# An antibody Fv against the helical surface of YxiE

The binder covered a mostly helical surface of the universal stress protein YxiE from Alphaproteobacteria. In the starting model, the heavy chain lay against a stretch rich in aspartate and arginine, while the light chain covered an alanine patch flanked by glutamates. All structures and outcomes here were computed, and none came from measurement.

Target sequence: MFSKILVAVDGSEQSDRAVDTAIDLARKYDGLVIALCVYRHHSQAEASLSMVRVGLQGGDTPDQALKQFATETAAAAKARLIEGGVEKVEAFAKRGHPARAIVDFADQRNCDAIVLGARGHGDADGFFLGSVSHKVVGLSKVTCVVAK

Starting Fv: VH: EVQLLESGGGLVQPGGSLRLSCAASGFTFSDYDMSWVRQAPGKGLEWVSSIYYIDGRTYYADSVKGRFTISRDNSKNTLYLQMNSLRAEDTAVYYCARAKGSPGIGFYYLDVWGQGTTVTVSS VL: QAVLTQPASLSASPGASASLTCTLRSGFNVGDNIVYWYQQKPGSPPQYLLRYFSEFYKQQGSGVPSRFSGSKDASANAGILLISGLQSEDEADYYCMIRYRNKYVFGGGTKLTVL

The two are predicted to dock like this:
């Protein structure tokens, strides 16, 4: 159990806690960890909101900017996993709908667990906290760990 | 206030033994990974050993493996370094350091350092 | 062969900028590593300054002035500590560090002299 763990990351504080949880599990079970950041091409309104969340302005298309953010987010998660002593680490950025892409990627790579962040009680922020994790738990055929 | 205070340094002959202590205060000691880092006179920093809070797992630099043993006593808020088979090249200031991170998860860097205790290995 | 290589010394004038490099050995890629920086003044223990992975993942140590910043030079496989507006109190030894499999790997340090 916990021999191949997918950790879903989005650059938020809660996804950072998910990475820390994945470190602990992989340290205990000598597991491989895959860090995945999912980005999607949105309508123009959704893309503008994503650009504000990313904090980028520039000449890149919204999709290119989101891809770069996702790539760097997954790479930073990989660096953090290696620092924590995880020997086998991979990092990916994938285009898709977050919950479906997470579940499909875990299945395609034969992961036996998915680690996600969860929203803290009483806190307000601009992210859709809980919706991705809720859907992943409902869709997943493997153990899900929600880090708080 | 977070504080780390090393003790137990001194002069010792090659082949001898010494035990360093590090008294911790101002934080929940049992929730943190701890490390020893040394610095030879006029030289740079060298990581020596670390001990995990959660399972007591230990790690050592190759230069000290088999000769040094890190341990902790959470009831006394104290970190130890037992140094055996000492060599001239072990002469250094030995720092006790706390790892910064989230308690119970992972630790990334050394945020609080003690003032150090000096070990001199000489005939 | 040392994992992290730093020049032994560097001199710069007050008010100028200093760029301190930390080169990773072949087999390590600076793009895959968080580079940590520590300052040590004579007679004192080291103090954490900052860490840098990318512009999206970096952190300044508590109380560390904004004139200290991190970056990377991928073509040189190096982490960089930039100190702008040098002040006399910036005269110190500077160490880079990376984490590798629960180990702390330090560079040899650079002595910065502010003349």
């Amino acid at each position: 159990m916990f021999s191949k763990i997918l950790v879903a990351v989005d650059g938020s504080e809660q996804s950072d806690r998910a990475v820390d949880t994945a470190i602990d599990l992989a340290r205990k079970y000598d597991g491989l960890v895959i860090a995945l950041c999912v980005y999607r091409h949105h309508s123009q309104a959704e893309a503008s909101l994503s650009m504000v969340r990313v904090g980028l302005q520039g000449g890149d298309t919204p999709d290119q900017a989101l891809k770069q953010f996702a790539t760097e987010t997954a790479a930073a998660a990989k660096a953090r996993l290696i620092e924590g002593g995880v020997e086998k680490v991979e990092a990916f950025a994938k285009r898709g709908h977050p919950a479906r892409a997470i579940v499909d990627f875990a299945d395609q790579r034969n992961c036996d667990a998915i680690v996600l962040g969860a929203r803290g009680h009483g806190d307000a922020d601009g992210f859709f906290l809980g919706s991705v994790s809720h859907k992943v738990v409902g869709l997943s055929k493997v153990t899900c760990v929600v880090a708080k | 206030e977070v504080q780390l205070l090393e003790s137990g340094g001194g002069l010792v002959q090659p082949g001898g033994s010494l035990r360093l202590s590090c008294a911790a205060s101002g934080f929940t000691f049992s929730d943190y990974d701890m490390s020893w880092v040394r610095q030879a006179p006029g030289k740079g920093l060298e990581w020596v050993s670390s001990i995990y809070y959660i399972d007591g797992r230990t790690y050592y630099a190759d230069s000290v493996k088999g000769r040094f043993t890190i341990s902790r006593d959470n009831s006394k808020n104290t970190l130890y370094l037992q140094m055996n088979s000492l060599r001239a090249e072990d002469t250094a200031v030995y720092y006790c350091a706390r790892a910064k991170g989230s308690p119970g998860i992972g630790f990334y860097y050394l945020d609080v350092w003690g003032q150090g205790t000096t070990v001199t290995v000489s005939s | 062969q040392a994992v992290l290589t730093q020049p032994a010394s560097l001199s710069a004038s007050p008010g100028a900028s200093a760029s301190l490099t930390c080169t990773l050995r072949s087999g390590f890629n600076v793009g895959d590593n968080i580079v940590y920086w520590y300052q040590q003044k004579p007679g004192s223990p080291p103090q954490y300054l900052l860490r840098y992975f990318s512009e999206f993942y970096k952190q300044q140590g508590s109380g560390v002035p904004s004139r200290f910043s991190g970056s990377k030079d991928a073509s040189a496989n190096a982490g960089i500590l930039l100190i702008s507006g040098l002040q006399s109190e910036d005269e110190a030894d500077y160490y880079c560090m990376i984490r590798y499999r629960n180990k702390y790997v330090f560079g040899g340090g650079t002595k910065l002299t502010v003349l």

Residues are numbered sequentially along each chain, not by an antibody scheme. Binder residues are labelled heavy or light. Each variant was compared with the working design, the best one up to that point.

## Light CDR2 and heavy CDR2

The predicted consequence of light Tyr57Arg was weakened binding. The tyrosine had rested on target Ala76, whereas the variant could not be placed on the target with confidence. A flexible, charged side chain was probably a poor substitute for a ring over this small nonpolar residue.

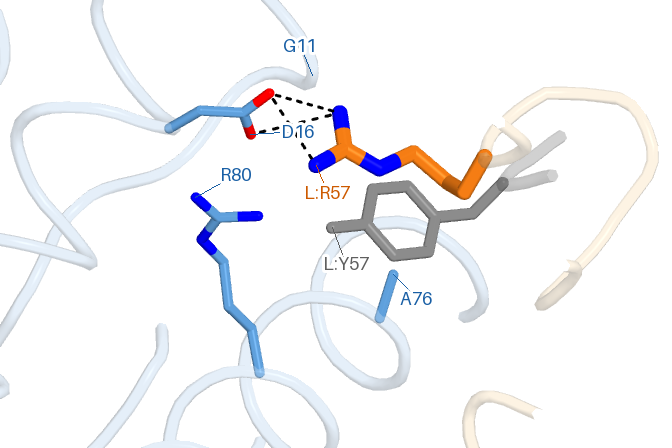
Light Tyr57Arg near target Gly11, Asp16, Ala76 and Arg80, with the old side chain gray, the new one orange and target residues blue. Throughout, dashed lines are the polar contacts of just the one model drawn; the description keeps to bonds found in a majority of the models.

Modeling suggested that, upon light Ser54Asp, the binder lost affinity. The serine had formed a hydrogen bond with target Glu72, and no reliable pose emerged with aspartate. Replacing a hydroxyl with a carboxylate would be expected to remove a donor and bring two negative charges together.

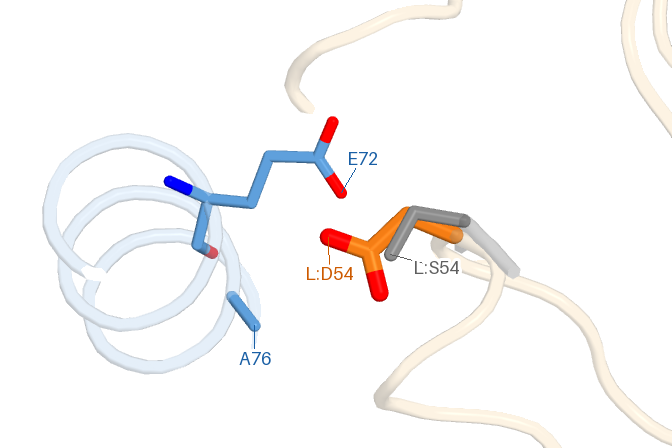
Light Ser54Asp, with the variant laid onto the earlier design's pose, beside target Glu72 and Ala76.

Introduced into the working design, heavy Ile54Asp produced a predicted loss in binding. Isoleucine had packed against target Asp24, and the variant's placement was uncertain. The mutation plausibly exchanged that packing for repulsion between acids.

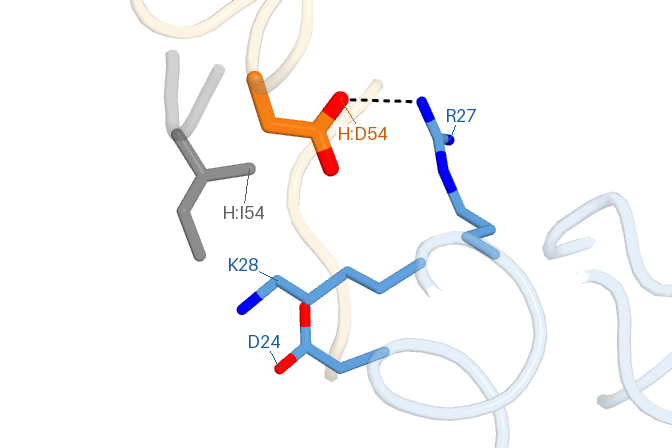
Heavy Ile54Asp with target Asp24, Arg27 and Lys28.

Light Phe53Val weakened computed binding. The phenyl ring had covered target Ala75, Ala76 and Ala79, and valine gave no dependable model of the complex. Alanines offer only a shallow nonpolar surface, which a short, branched side chain may have been unable to span.

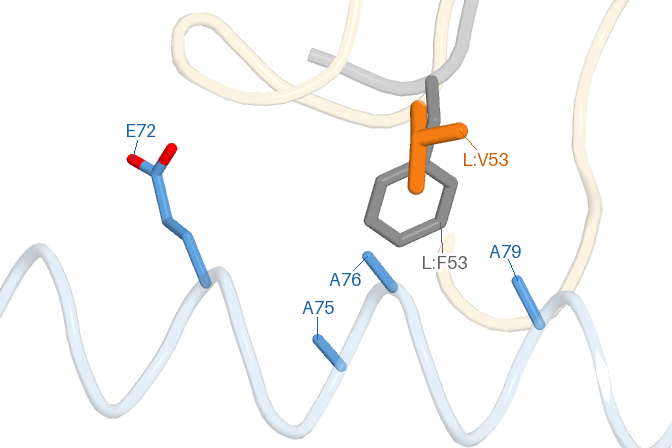
Light Phe53Val with target Glu72, Ala75, Ala76 and Ala79.

## Heavy CDR3 and the alanine patch

With heavy Ser102Asp, the binder was predicted to lose affinity. This CDR3 serine had only grazed target Arg17 and Asp20, and the variant had no well-defined pose. Repulsion from target Asp20 may have outweighed any attraction to the arginine.

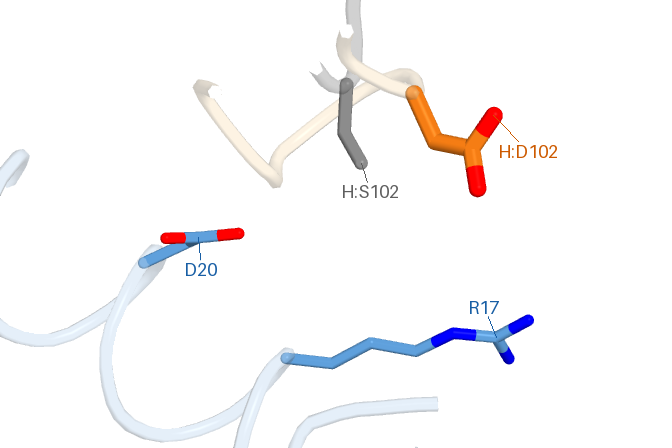
Heavy Ser102Asp beside target Arg17 and Asp20.

Placed in the working design, light Phe53Trp produced a loss in modelled binding. Where phenylalanine had lain across the target's alanine patch, tryptophan yielded no trustworthy pose. Since valine had also fared worse, the site appeared to need a particular size and shape as well as hydrophobicity.

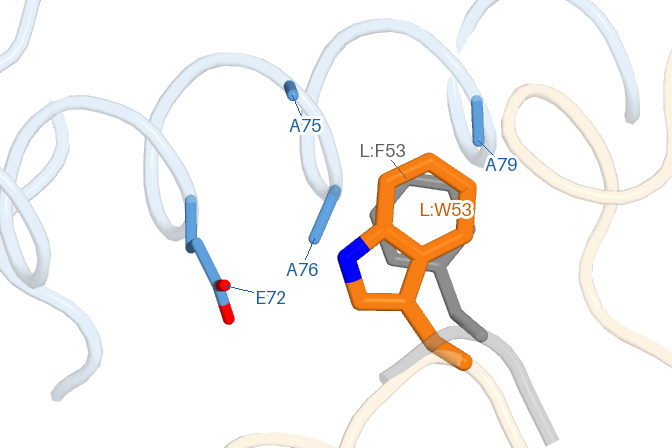
Light Phe53Trp with target Glu72, Ala75, Ala76 and Ala79.

The predicted consequence of heavy Gly101Lys was greatly strengthened binding. Neither glycine nor lysine held a steady target contact at this CDR3 position, but the pose shifted. The backbone of heavy Gly104 gained a hydrogen bond to target Asp16, while light Tyr57 gained packing against target Glu72 and a hydrogen bond to Thr73. Heavy Ile105 left target Asp20, and heavy Arg57 and light Arg99 lost their hydrogen bonds to the target backbone at Arg27 and Glu83, respectively.

Replacing glycine may have restricted the loop, and a positive charge may have suited the acidic surface nearby, though no direct contact established either explanation. This variant became the working design.

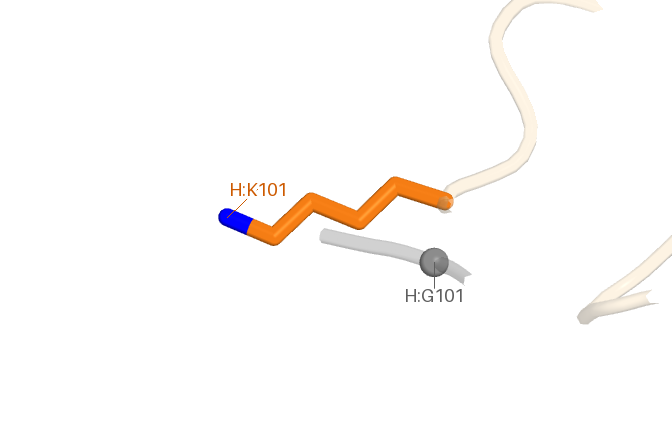
Heavy Gly101Lys, with no target residue close enough to be drawn.

## Around target Arg27

Modeling suggested that heavy Tyr52Trp cost the binder affinity. In the shifted pose, this CDR2 tyrosine had no stable contact, whereas tryptophan reached target Arg27 and Gly85. Heavy Asp33 gained a salt bridge to target Arg27, heavy Tyr53 and Ile54 engaged target Asp24, and a close approach between the like charges of heavy Arg57 and target Arg27 disappeared.

However, light Tyr100 lost its packing on target Ile82, and light Arg101 lost its salt bridge to target Glu87. The local gains may have come at too high a price for light CDR3, and tyrosine was kept.

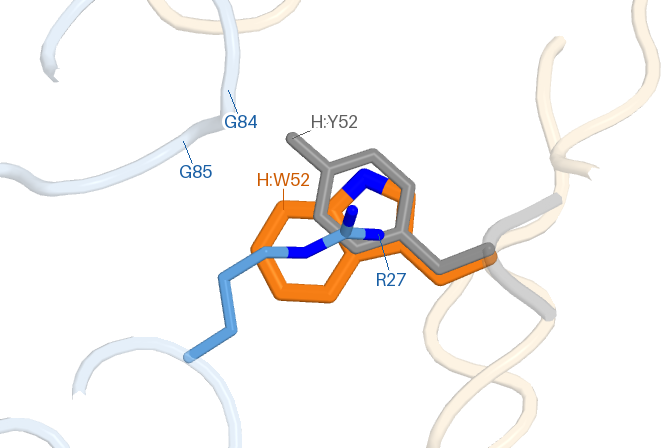
Heavy Tyr52Trp, with the old binder laid onto the new pose, near target Arg27, Gly84 and Gly85.

## Around target Thr73 and Asp16

Introduced into the working design, light Tyr57His lowered predicted binding. Histidine preserved the tyrosine's packing on target Glu72, Thr73 and Ala76, along with the hydrogen bond to Thr73, and heavy Lys101 gained contact with target Asp20. Yet light Tyr100, Arg101 and Asn102 lost interactions with target Ile82, Glu87 and Glu83, respectively. The local contacts did not explain the result, although the smaller ring may have altered how the light chain sat.

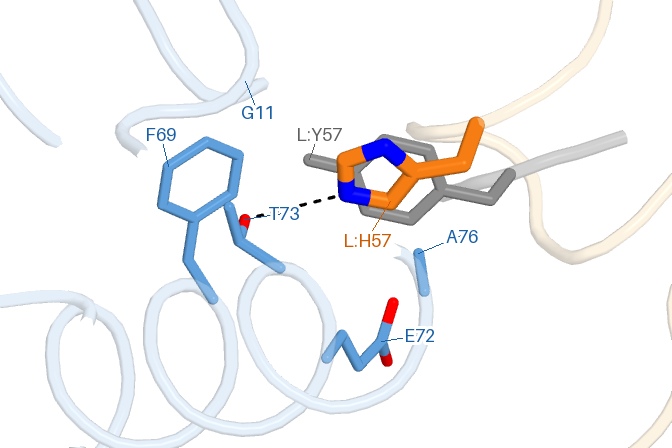
Light Tyr57His with target Gly11, Phe69, Glu72, Thr73 and Ala76.

The computed consequence of heavy Pro103Leu was weaker binding. Proline had brushed target Asp16. Leucine also reached target Arg17, Asp20 and Arg80, but all these contacts were marginal, and light Tyr100 came away from target Ile82. The mutation probably gave up a useful constraint on the loop while placing a nonpolar group among charges.

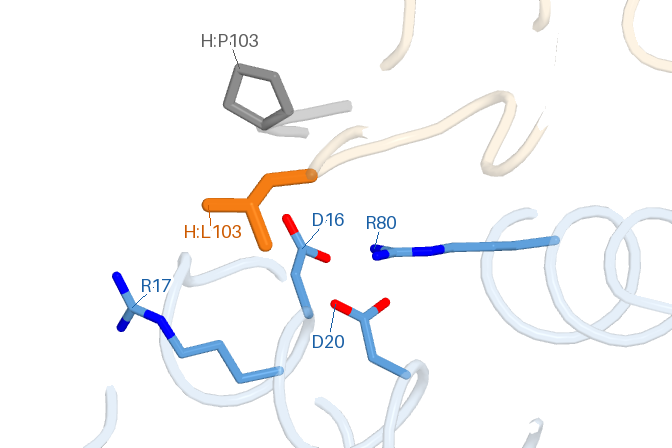
Heavy Pro103Leu with target Asp16, Arg17, Asp20 and Arg80.

When light Tyr57Arg was modelled again, now alongside heavy Lys101, the binder suffered a large loss of predicted affinity. Arginine kept contact with target Ala76 but lost the packing on Glu72 and Thr73 and the hydrogen bond to Thr73. Heavy Gly104 also lost its bond to target Asp16, and light Ile34 and Asn102 no longer packed against target Ala79 and Gly84, respectively. Despite the nearby glutamate, a positive charge did not appear to compensate for the missing ring.

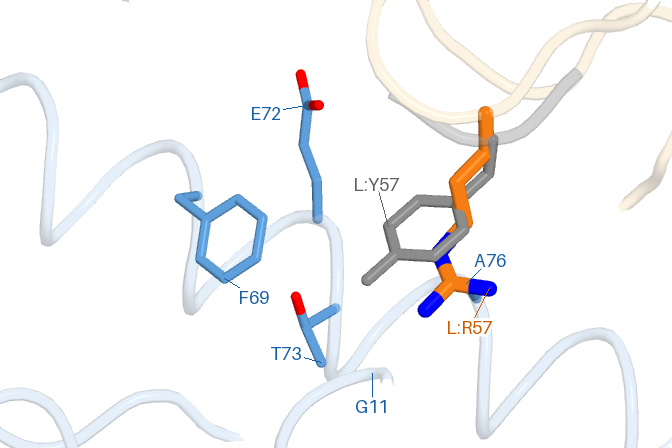
Light Tyr57Arg with target Gly11, Phe69, Glu72, Thr73 and Ala76.

In the working design, light Tyr57Ile produced a large drop in computed binding. Isoleucine still lay against target Glu72 and Ala76, and heavy Phe107 gained contact with target Arg80, but both the packing and the hydrogen bond at target Thr73 were gone. Together, the arginine, histidine and isoleucine variants suggested that this position favored tyrosine's combination of a broad ring and a far-reaching hydroxyl. Tyrosine stayed.

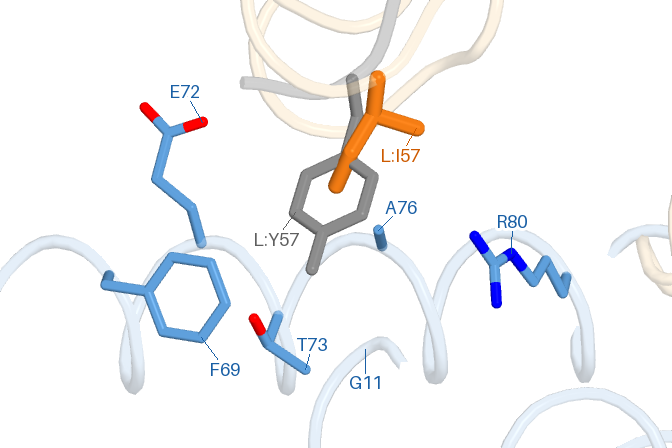
Light Tyr57Ile with target Gly11, Phe69, Glu72, Thr73, Ala76 and Arg80.

## Light CDR1

The predicted consequence of light Asn33Leu was strengthened binding. Asparagine had made no lasting contact, while leucine just reached target Ala79 and Ile82. Heavy Ile105 gained packing on target Arg80, as did light Ser54 on target Glu72, although heavy Gly104 lost its hydrogen bond to target Asp16. Leucine plausibly suited this nonpolar edge, but its contacts were so faint that the benefit may have been partly indirect. The mutation was carried forward.

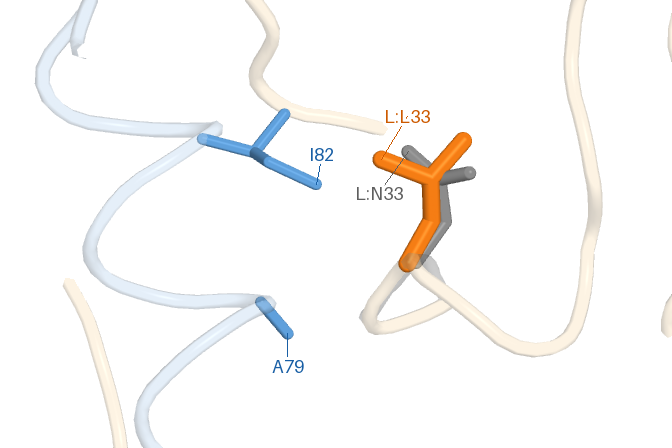
Light Asn33Leu beside target Ala79 and Ile82.

Modeling suggested that, upon light Ile34Ala, the binder gained affinity. Isoleucine had packed against target Ala79 and Glu83, which alanine only skimmed. Elsewhere, heavy Asp55 gained a salt bridge to target Arg27, the heavy Gly104 backbone bonded to target Glu13, and heavy Phe107 settled on target Ala79. Removing bulk may have let the heavy chain seat more closely. This mutation was also kept.

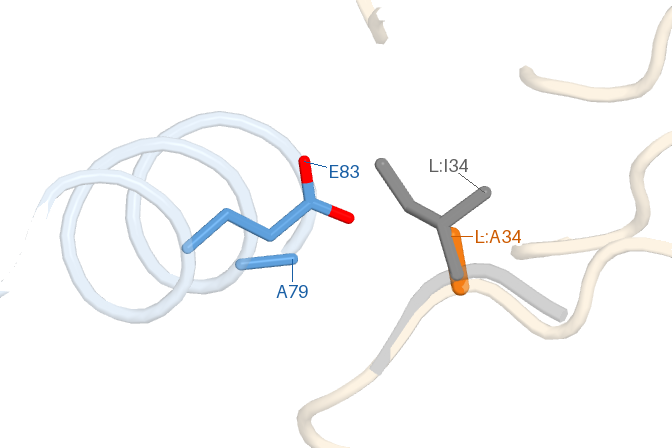
Light Ile34Ala beside target Ala79 and Glu83.

## The assembled interface

The best design combined heavy Gly101Lys with light Asn33Leu and Ile34Ala. Its predicted binding was far better than that of the starting Fv, and its interface was modelled with confidence.

Final Fv: VH: EVQLLESGGGLVQPGGSLRLSCAASGFTFSDYDMSWVRQAPGKGLEWVSSIYYIDGRTYYADSVKGRFTISRDNSKNTLYLQMNSLRAEDTAVYYCARAKKSPGIGFYYLDVWGQGTTVTVSS VL: QAVLTQPASLSASPGASASLTCTLRSGFNVGDLAVYWYQQKPGSPPQYLLRYFSEFYKQQGSGVPSRFSGSKDASANAGILLISGLQSEDEADYYCMIRYRNKYVFGGGTKLTVL

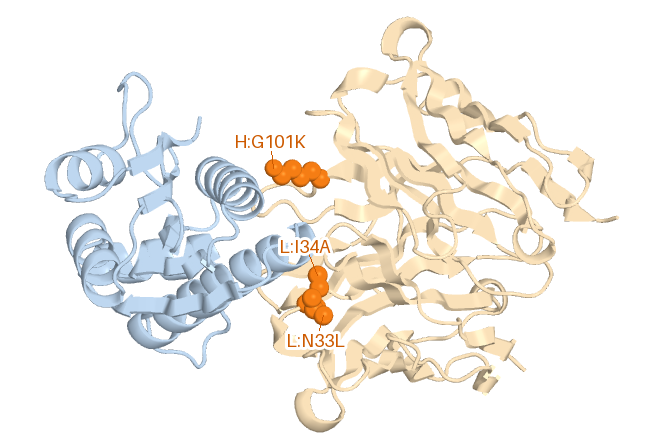
The whole final complex, with the target pale blue, the binder pale orange and side chains that differ from the start as orange spheres.

On the target helix carrying the alanine patch, the predictions favored aromatic cover bordered by neutral hydrogen-bond donors. Phenylalanine was preferred at light 53, serine at light 54 and tyrosine at light 57. Light Phe56 and heavy Phe107 extended the cover, light Tyr36 bonded to target Glu83, and light CDR3 held the helix end and following loop, though these positions were not varied.

On the charged stretch, the predictions favored lysine at heavy 101, which in the final model formed salt bridges with target Asp16 and Asp20 despite lying near target Arg80. Proline was preferred at heavy 103, just ahead of the backbone hydrogen bonds made by heavy Gly104 and Gly106. Light CDR1 did best with a nonpolar leucine at 33 and a small alanine at 34.

The predictions argued against aspartate next to target acids at light 54, heavy 54 and heavy 102, against enlarging light Phe53 or heavy Tyr52 to tryptophan, and against giving up the closely fitted rings over the alanine patch.